# Editing a minibinder against a Bacteroidota 3'-5' exonuclease

Target exonuclease: MPPSEFVVIDVETTNGDPLHAGIIEVAVIVHDDLQEVERWNTLVRSTRTISPFVERLTGIRSGMLVTAPTFADVAPRLGASVKDRIMVAHNVRYDMTALQQEFARTGTHFGPDTLCTERLARRLIPGLTHYNLGNLCRHLGISRGHEHRAAHDAQATLNLLLRLIQDHGSARILEAVVPGQAMMRA

Starting binder: MEEFRKELIKEFLEFVDRSNKDHVKIILEWFMEVLEDMGDDEGLDELEELYKKIEVANDEEIDEIIDKYL

Predicted complex (target, then binder):
């Protein structure tokens, strides 16, 4: 029986450039052996300006972040949630880039094994025009909120993952896991 | 919506590191997700086409492709 210890993560950022943006919201759903064992989300205080477009899209305004924890405050809990688990996201490259930048600012390496549900869906459900989370959810009949907030998108990503496991089996899903990268030098 | 979309795309594409193909692609992927959430299928189709051109482009072609789009 292959391991099925997953952590679904979604982030919201101050703008669309994950190398230079700050994370302003994190949602985490821990799913061990197809059972949810932990769920949390938080706003994150950032020193970077939230673009007006992101404010409109997410409803997250700078005033809401004044009392939020910093990423350094969140990092230990996030690391513990990810430890020994496969990180699942719909666009892993984006989320990993944003997370790696934030962890690096705290002096910590972040490199879990990953599973990208967008790439997985391209392999398992060929022939769609778009593989964005919303289009896949509509195609599969999965409910998705209309707000661009981390908790709603993390839940949708989990539902997509569970549906793909149900339809194709855990072994096929685990074949798409990308091993994490350790730092070559400490 | 259309004017908003064009302004946002222009803002990000003007500041992206055009010498870094992966950077260009990751910003485009973010925009495609945003446009999909907004229900802008026309904008999403346009960005998908741009993404495909960037994906197969060599380094010399990327600047020209982006400039032509803007």
């Amino acid at each position: 029986m292959p391991p099925s210890e997953f952590v679904v993560i979604d982030v919201e950022t101050t703008n669309g450039d994950p190398l230079h943006a700050g994370i302003i919201e994190v949602a985490v759903i821990v799913h061990d052996d197809l059972q949810e064992v932990e769920r949390w989300n938080t706003l994150v205080r950032s020193t970077r300006t939230i673009s007006p477009f992101v404010e409109r899209l997410t409803g997250i305004r700078s005033g809401m972040l004044v009392t939020a924890p910093t990423f350094a405050d969140v990092a230990p809990r996030l690391g513990a949630s990810v430890k020994d688990r496969i990180m699942v996201a719909h666009n892993v490259r984006y989320d990993m880039t944003a997370l790696q930048q934030e962890f690096a600012r705290t002096g910590t390496h972040f490199g879990p094994d990953t599973l990208c549900t967008e790439r997985l869906a391209r392999r398992l459900i060929p022939g769609l025009t778009h593989y964005n989370l919303g289009n896949l959810c509509r195609h599969l009949g999965i409910s998705r909120g209309h707000e661009h907030r981390a908790a709603h998108d993390a839940q949708a990503t989990l539902n997509l993952l569970l549906r793909l496991i149900q339809d194709h089996g855990s072994a096929r899903i685990l074949e798409a896991v990308v091993p994490g990268q350790a730092m070559m030098r400490a | 919506m259309e004017e908003f979309r064009k302004e946002l795309i222009k803002e990000f594409l003007e500041f992206v590191d055009r010498s870094n193909k992966d950077h260009v692609k990751i910003i485009l992927e973010w925009f495609m997700e945003v446009l999909e959430d907004m229900g802008d299928d026309e904008g999403l189709d346009e960005l998908e086409e741009l993404y495909k051109k960037i994906e197969v482009a060599n380094d010399e072609e990327i600047d020209e492709i982006i400039d032509k789009y803007l």

All structures and binding effects here are computed predictions that experiments would have to confirm.

## E48Q

Binder E48, on helix 3, only grazes target R122, T129 and H130. The predicted call on E48Q is no real difference. Glutamine still just brushes T129 and H130, so the charge seems to matter little here. The starting binder remains the incumbent, the best design so far.

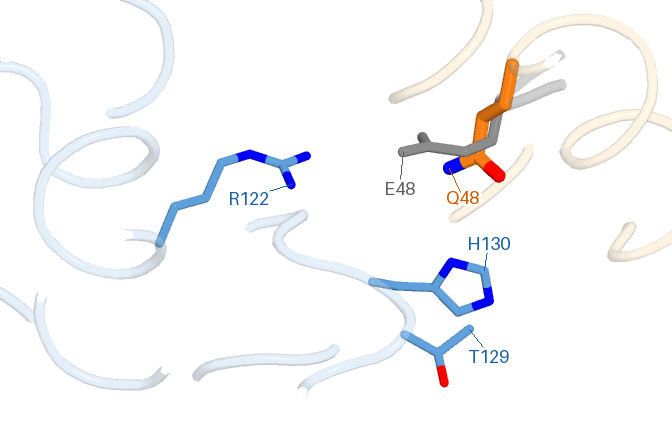
E48Q beside target R122, T129 and H130, with the old side chain gray, the new one orange and target residues blue. Here and below, any dashes link polar atoms that lie close in one sampled model; only those that persist from model to model count as bonds in the text.

## L8A and E48Q

This design pairs E48Q with an edit to L8, which rests against target F53 from helix 1. It outperforms the incumbent in predicted binding, and both edits are kept.

A8 still touches F53, binder F31 joins it, and Q48 now packs against target H130 and hydrogen-bonds to it. Since E48Q alone changes little, the gain appears to need L8A, perhaps because a smaller side chain lets the binder settle around F53.

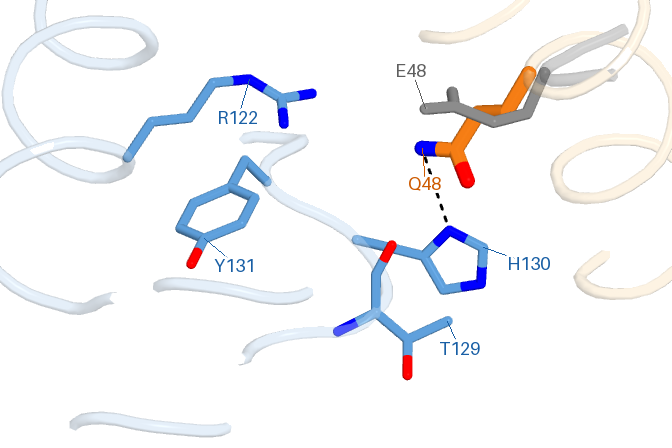
E48Q with target R122, T129, H130 and Y131.

## F31M and E36Y

On binder helix 2, F31 contacts target F53, while E36 lies against target N132 and G134 and forms salt bridges with R138 and R144. The modelled consequence of F31M with E36Y is a loss of binding, so neither is kept.

M31 maintains the F53 contact. Y36 hydrogen-bonds to target N135 and R138 but, being neutral, forms no salt bridges. That may be the cost, though either edit could be responsible.

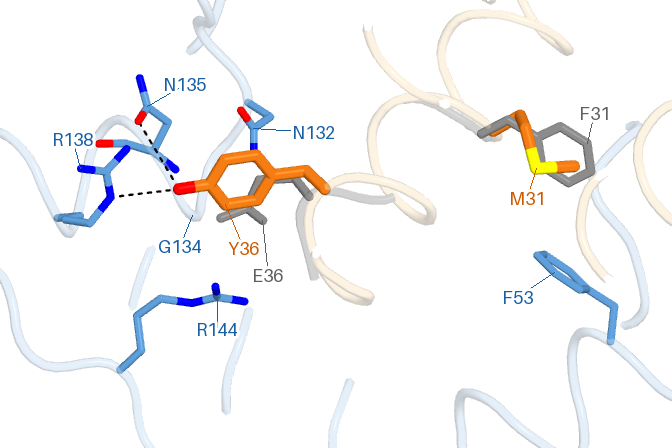
E36Y and F31M with target F53, N132, G134, N135, R138 and R144.

## H23M

Binder H23, early in helix 2, touches target D17 and L19 and hydrogen-bonds to D17. The H23M variant's predicted affinity sinks below the incumbent's, and histidine stays. Methionine lies against target P18 and L19 but cannot donate a side-chain hydrogen bond, suggesting that this loop rewards a polar partner for D17.

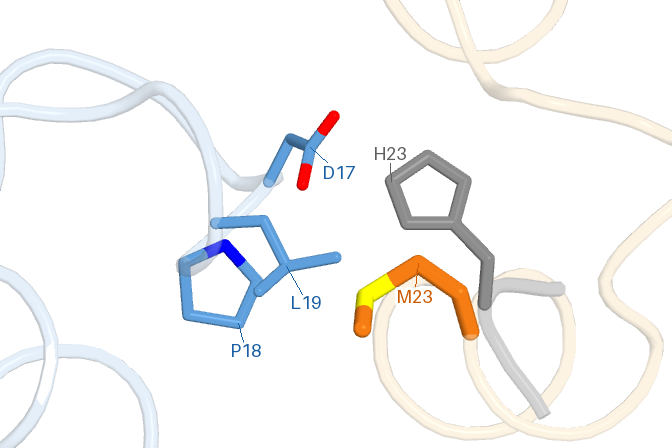
H23M with target D17, P18 and L19.

## E36D

E36D shortens the binder acid that pairs with target R138 and R144 and hydrogen-bonds to N132. With it in place, the binder is predicted to bind better and becomes the incumbent.

D36 retains only the R138 salt bridge but hydrogen-bonds to target N135 and to the backbone of G134 and N135. Binder E33 also gains a bond to target N132. The shorter acid probably fits better at the start of this target helix, where backbone NH groups welcome a carboxylate.

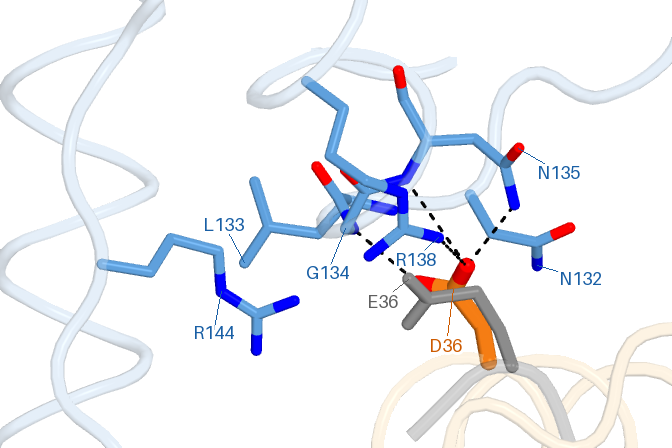
E36D with target N132 through N135, R138 and R144.

## M1V

The binder's first residue, M1, leans on target R56. The computed outcome of M1V is no real change in binding, and the incumbent stands. Valine makes no lasting target contact, so this terminal interaction looks dispensable.

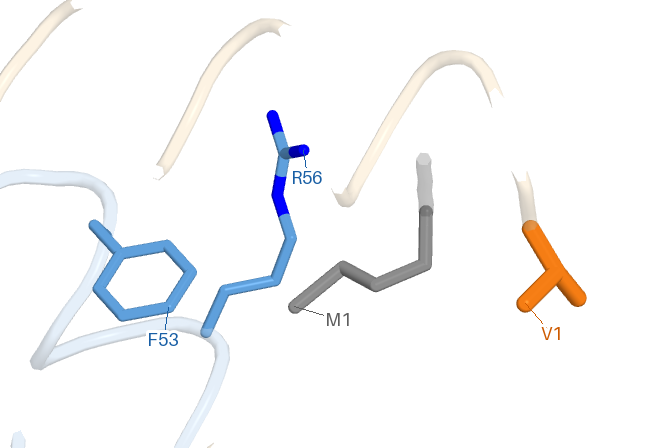
M1V with target F53 and R56.

## I27Q and D45N

Binder I27 on helix 2 sits against target D17, and D45 on helix 3 hydrogen-bonds to target H130. The predicted call on I27Q with D45N is worse, and both are dropped.

The new side chains preserve those contacts. Elsewhere, binder F4 leaves target P52 and F53, and the binder's own D17 approaches target D17, a like charge. These shifts may hurt, but neither traces clearly to one edit.

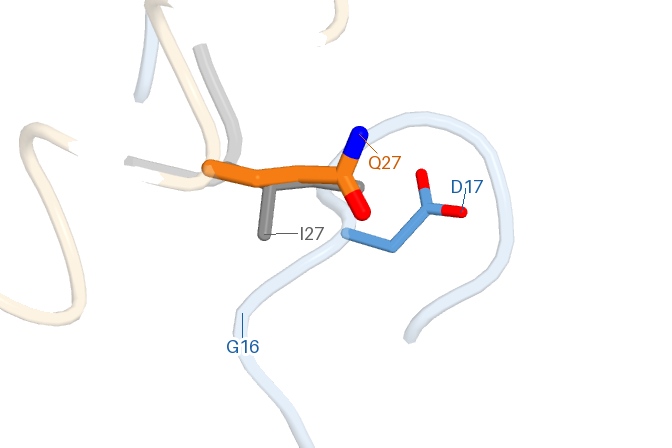
I27Q with target G16 and D17.

## D36T

Binder D36 pairs with target R138 and hydrogen-bonds to G134 and N135. The design carrying D36T underperforms the incumbent in predicted binding, so aspartate stays.

Threonine hydrogen-bonds to target N132 but gives up the salt bridge and the bonds to G134 and N135. Together with the tyrosine design, this suggests that position 36 needs a negative charge.

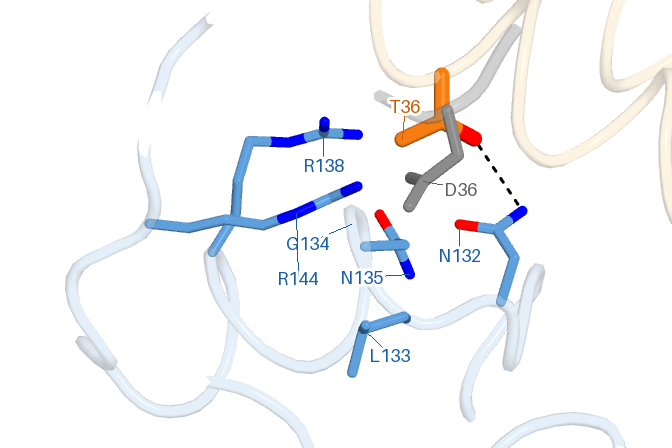
D36T with target N132 through N135, R138 and R144.

## F4W and E33M

Binder F4, on helix 1, covers target P52, F53 and R56. E33, on helix 2, hydrogen-bonds to target N132 and the L133 backbone. For F4W with E33M, the modelled consequence is a large loss of binding, and both are discarded.

W4 retains F53 and R56, while M33 merely skims target R149. Losing the glutamate's hydrogen bonds is a plausible cause, although the bulkier tryptophan may contribute.

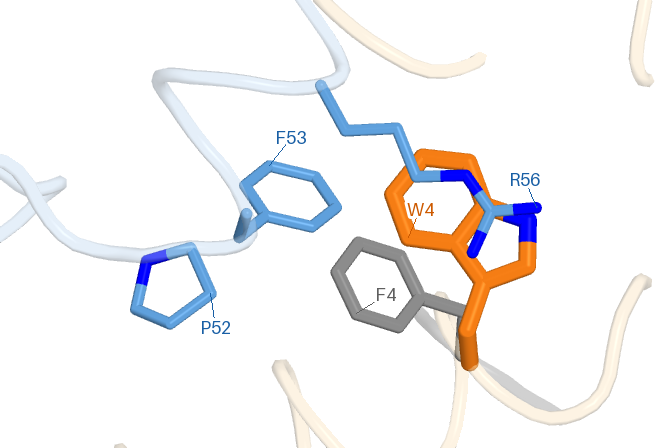
F4W with target P52, F53 and R56.

## E29K

E29K reverses the charge of a helix 2 residue that hydrogen-bonds to target N91 and forms a salt bridge with R93. The variant's predicted affinity rises above the incumbent's, and the edit is carried forward.

Lysine trades both contacts for a salt bridge with target E118. With both charges available nearby, the target's acid seems the better partner for this position.

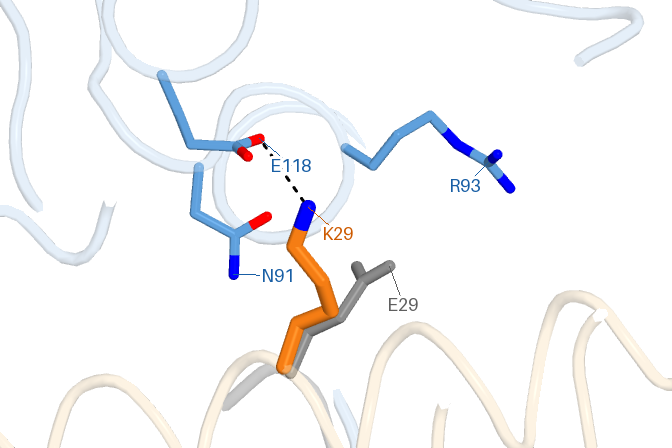
E29K with target N91, R93 and E118.

## F12W and K29G

Binder F12, on helix 1, makes only glancing contact with target D17, while K29 pairs with target E118. With F12W and K29G in place, the binder is predicted to bind far worse, and neither is retained.

W12 reaches target N15 and G16, but G29 loses the salt bridge and hardly meets target N91. Glycine also tends to destabilize helices, making it a likely contributor, though the edits are not separated.

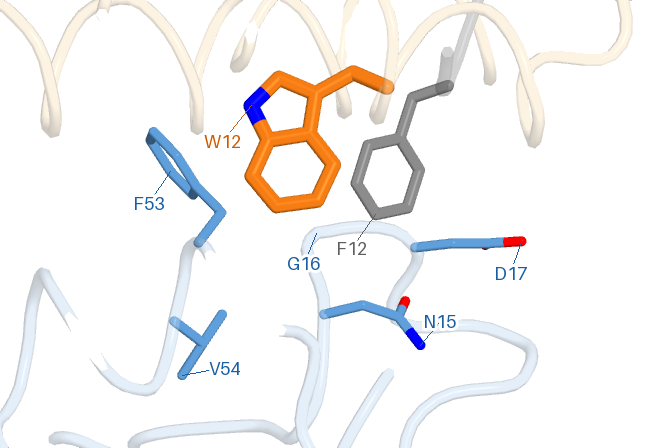
F12W with target N15, G16, D17, F53 and V54.

## F4I and F12Y

Binder F4 lies on target F53 and R56, and F12 grazes target D17. The computed outcome of F4I with F12Y is a loss of binding, leaving the incumbent in place.

Y12 touches target N15 and G16 and hydrogen-bonds to the G16 backbone, whereas I4 only brushes R56. The lost packing at position 4 may outweigh the new bond, or a larger ring at 12 may itself be unfavorable.

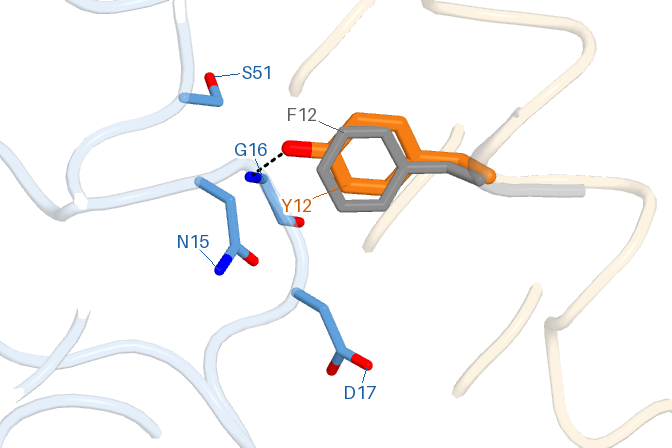
F12Y with target N15, G16, D17 and S51.

## I26T

Binder I26, on helix 2, nestles among target P18, R93 and Y94. The predicted call on I26T is worse, so isoleucine stays.

T26 gains a backbone hydrogen bond to target N91 but loses P18, and binder D36 slips off target G134. The smaller, more polar side chain probably fills this site less well.

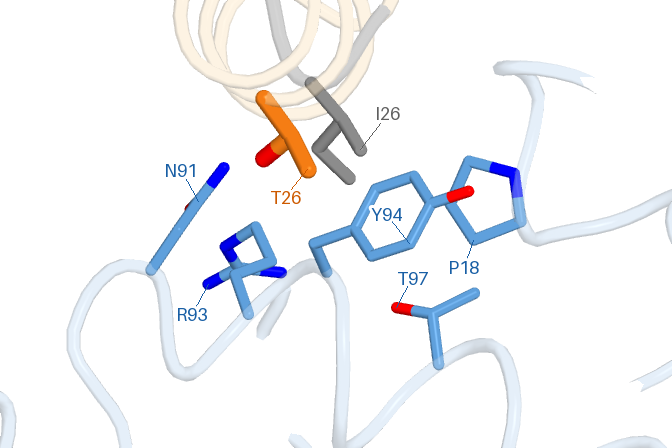
I26T with target P18, N91, R93, Y94 and T97.

## V34A and D37E

On helix 2, binder V34 contacts target F53 and L57. D37 forms a salt bridge with target R144 and hydrogen-bonds to H148, close to the like-charged D153. The design carrying V34A and D37E outperforms the incumbent in predicted binding and replaces it.

A34 keeps both contacts. E37 keeps the aspartate's partners and adds packing against H148, while binder D36 gains a salt bridge with R144. Less bulk at 34 and more reach at 37 could each help.

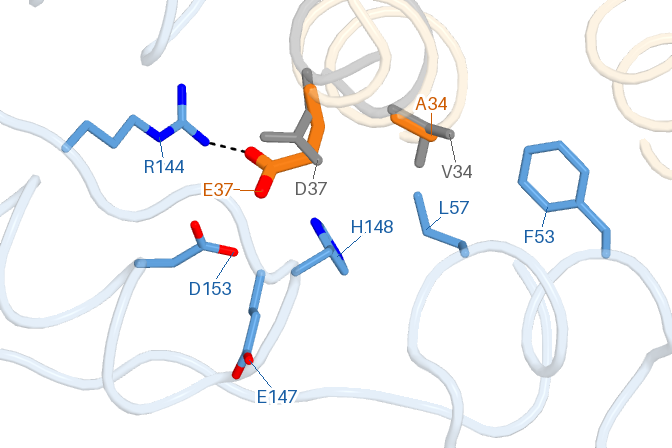
D37E and V34A with target F53, L57, R144, E147, H148 and D153.

## A34L

A34L enlarges the binder side chain facing target F53 and L57. Its modelled consequence is a large loss of binding, and alanine stays.

Leucine touches the same residues, but on binder helix 1, E7 loses its salt bridge to target R56 and E11 leaves F53. The extra bulk probably crowds the site and pushes that helix away.

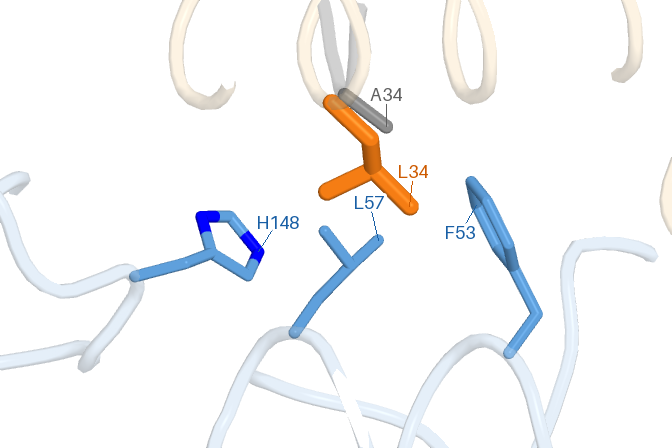
A34L with target F53, L57 and H148.

## S19K

Binder S19 sits in a loop with no persistent target contact. The S19K variant's predicted affinity stays about level with the incumbent's, and the edit is not adopted. Lysine finds no partner either, which likely explains the indifference.

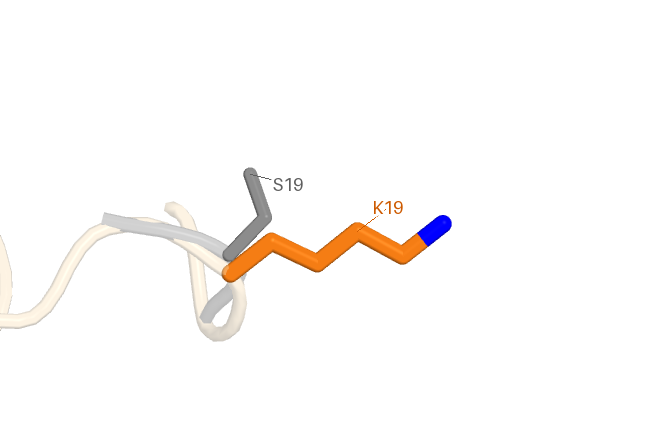
S19K, with no target residue near enough to draw.

## E7N and E11T

On binder helix 1, E7 pairs with target R56, while E11 hydrogen-bonds to target S51 and rests on F53. With E7N and E11T in place, the binder is predicted to bind worse, and both glutamates stay.

Neither replacement holds a target contact. These shorter, neutral side chains probably lack the reach or charge required, though their separate costs are unknown.

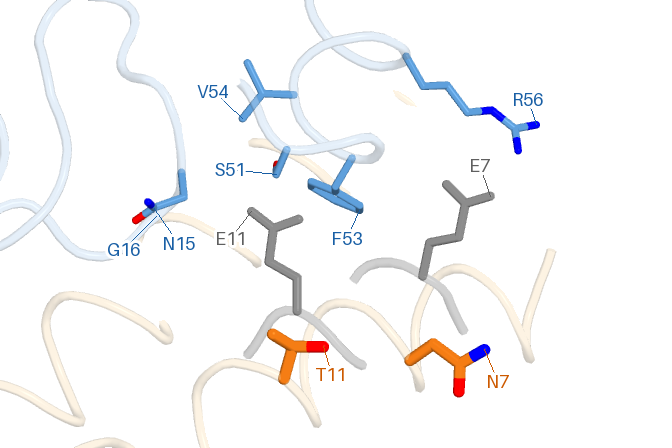
E11T and E7N with target N15, G16, S51, F53, V54 and R56.

## The resulting binder

The best design carries L8A, E29K, V34A, E36D, D37E and E48Q. It is predicted to bind far better than the starting binder, with a confidently modelled interface.

Final binder: MEEFRKEAIKEFLEFVDRSNKDHVKIILKWFMEALDEMGDDEGLDELQELYKKIEVANDEEIDEIIDKYL

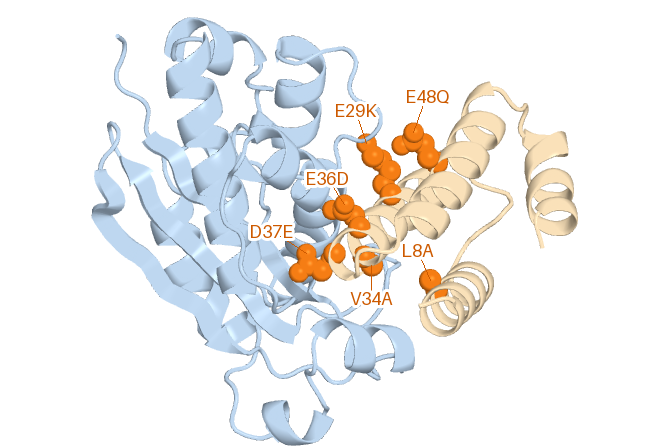
The final complex, with the target pale blue, the binder pale orange and side chains that differ from the start as orange spheres.

## What this target wants

Around target F53 and L57, the predictions favor small residues at binder positions 8 and 34 alongside the aromatics F4, W30 and F31. W30, never edited, also spans target N15, G16, V54 and Y94. Binder I26 supplies hydrophobic bulk against target P18 and Y94.

The favored polar contacts depend on charge and reach: a short acid at binder position 36 for target G134, N135, R138 and R144, lysine at 29 for target E118, and histidine at 23 for target D17. Paired edits give more tentative support to glutamates at 7, 11, 33 and 37. Binder D45 and Q48 hydrogen-bond to target H130, while positions 1 and 19 tolerate the edits tried.

The predictions argue against bulk at 34, a neutral residue at 36, a small polar one at 26 and losing the hydrogen-bond donor at 23. New contacts alone do not ensure better predicted binding, especially when established ones are lost.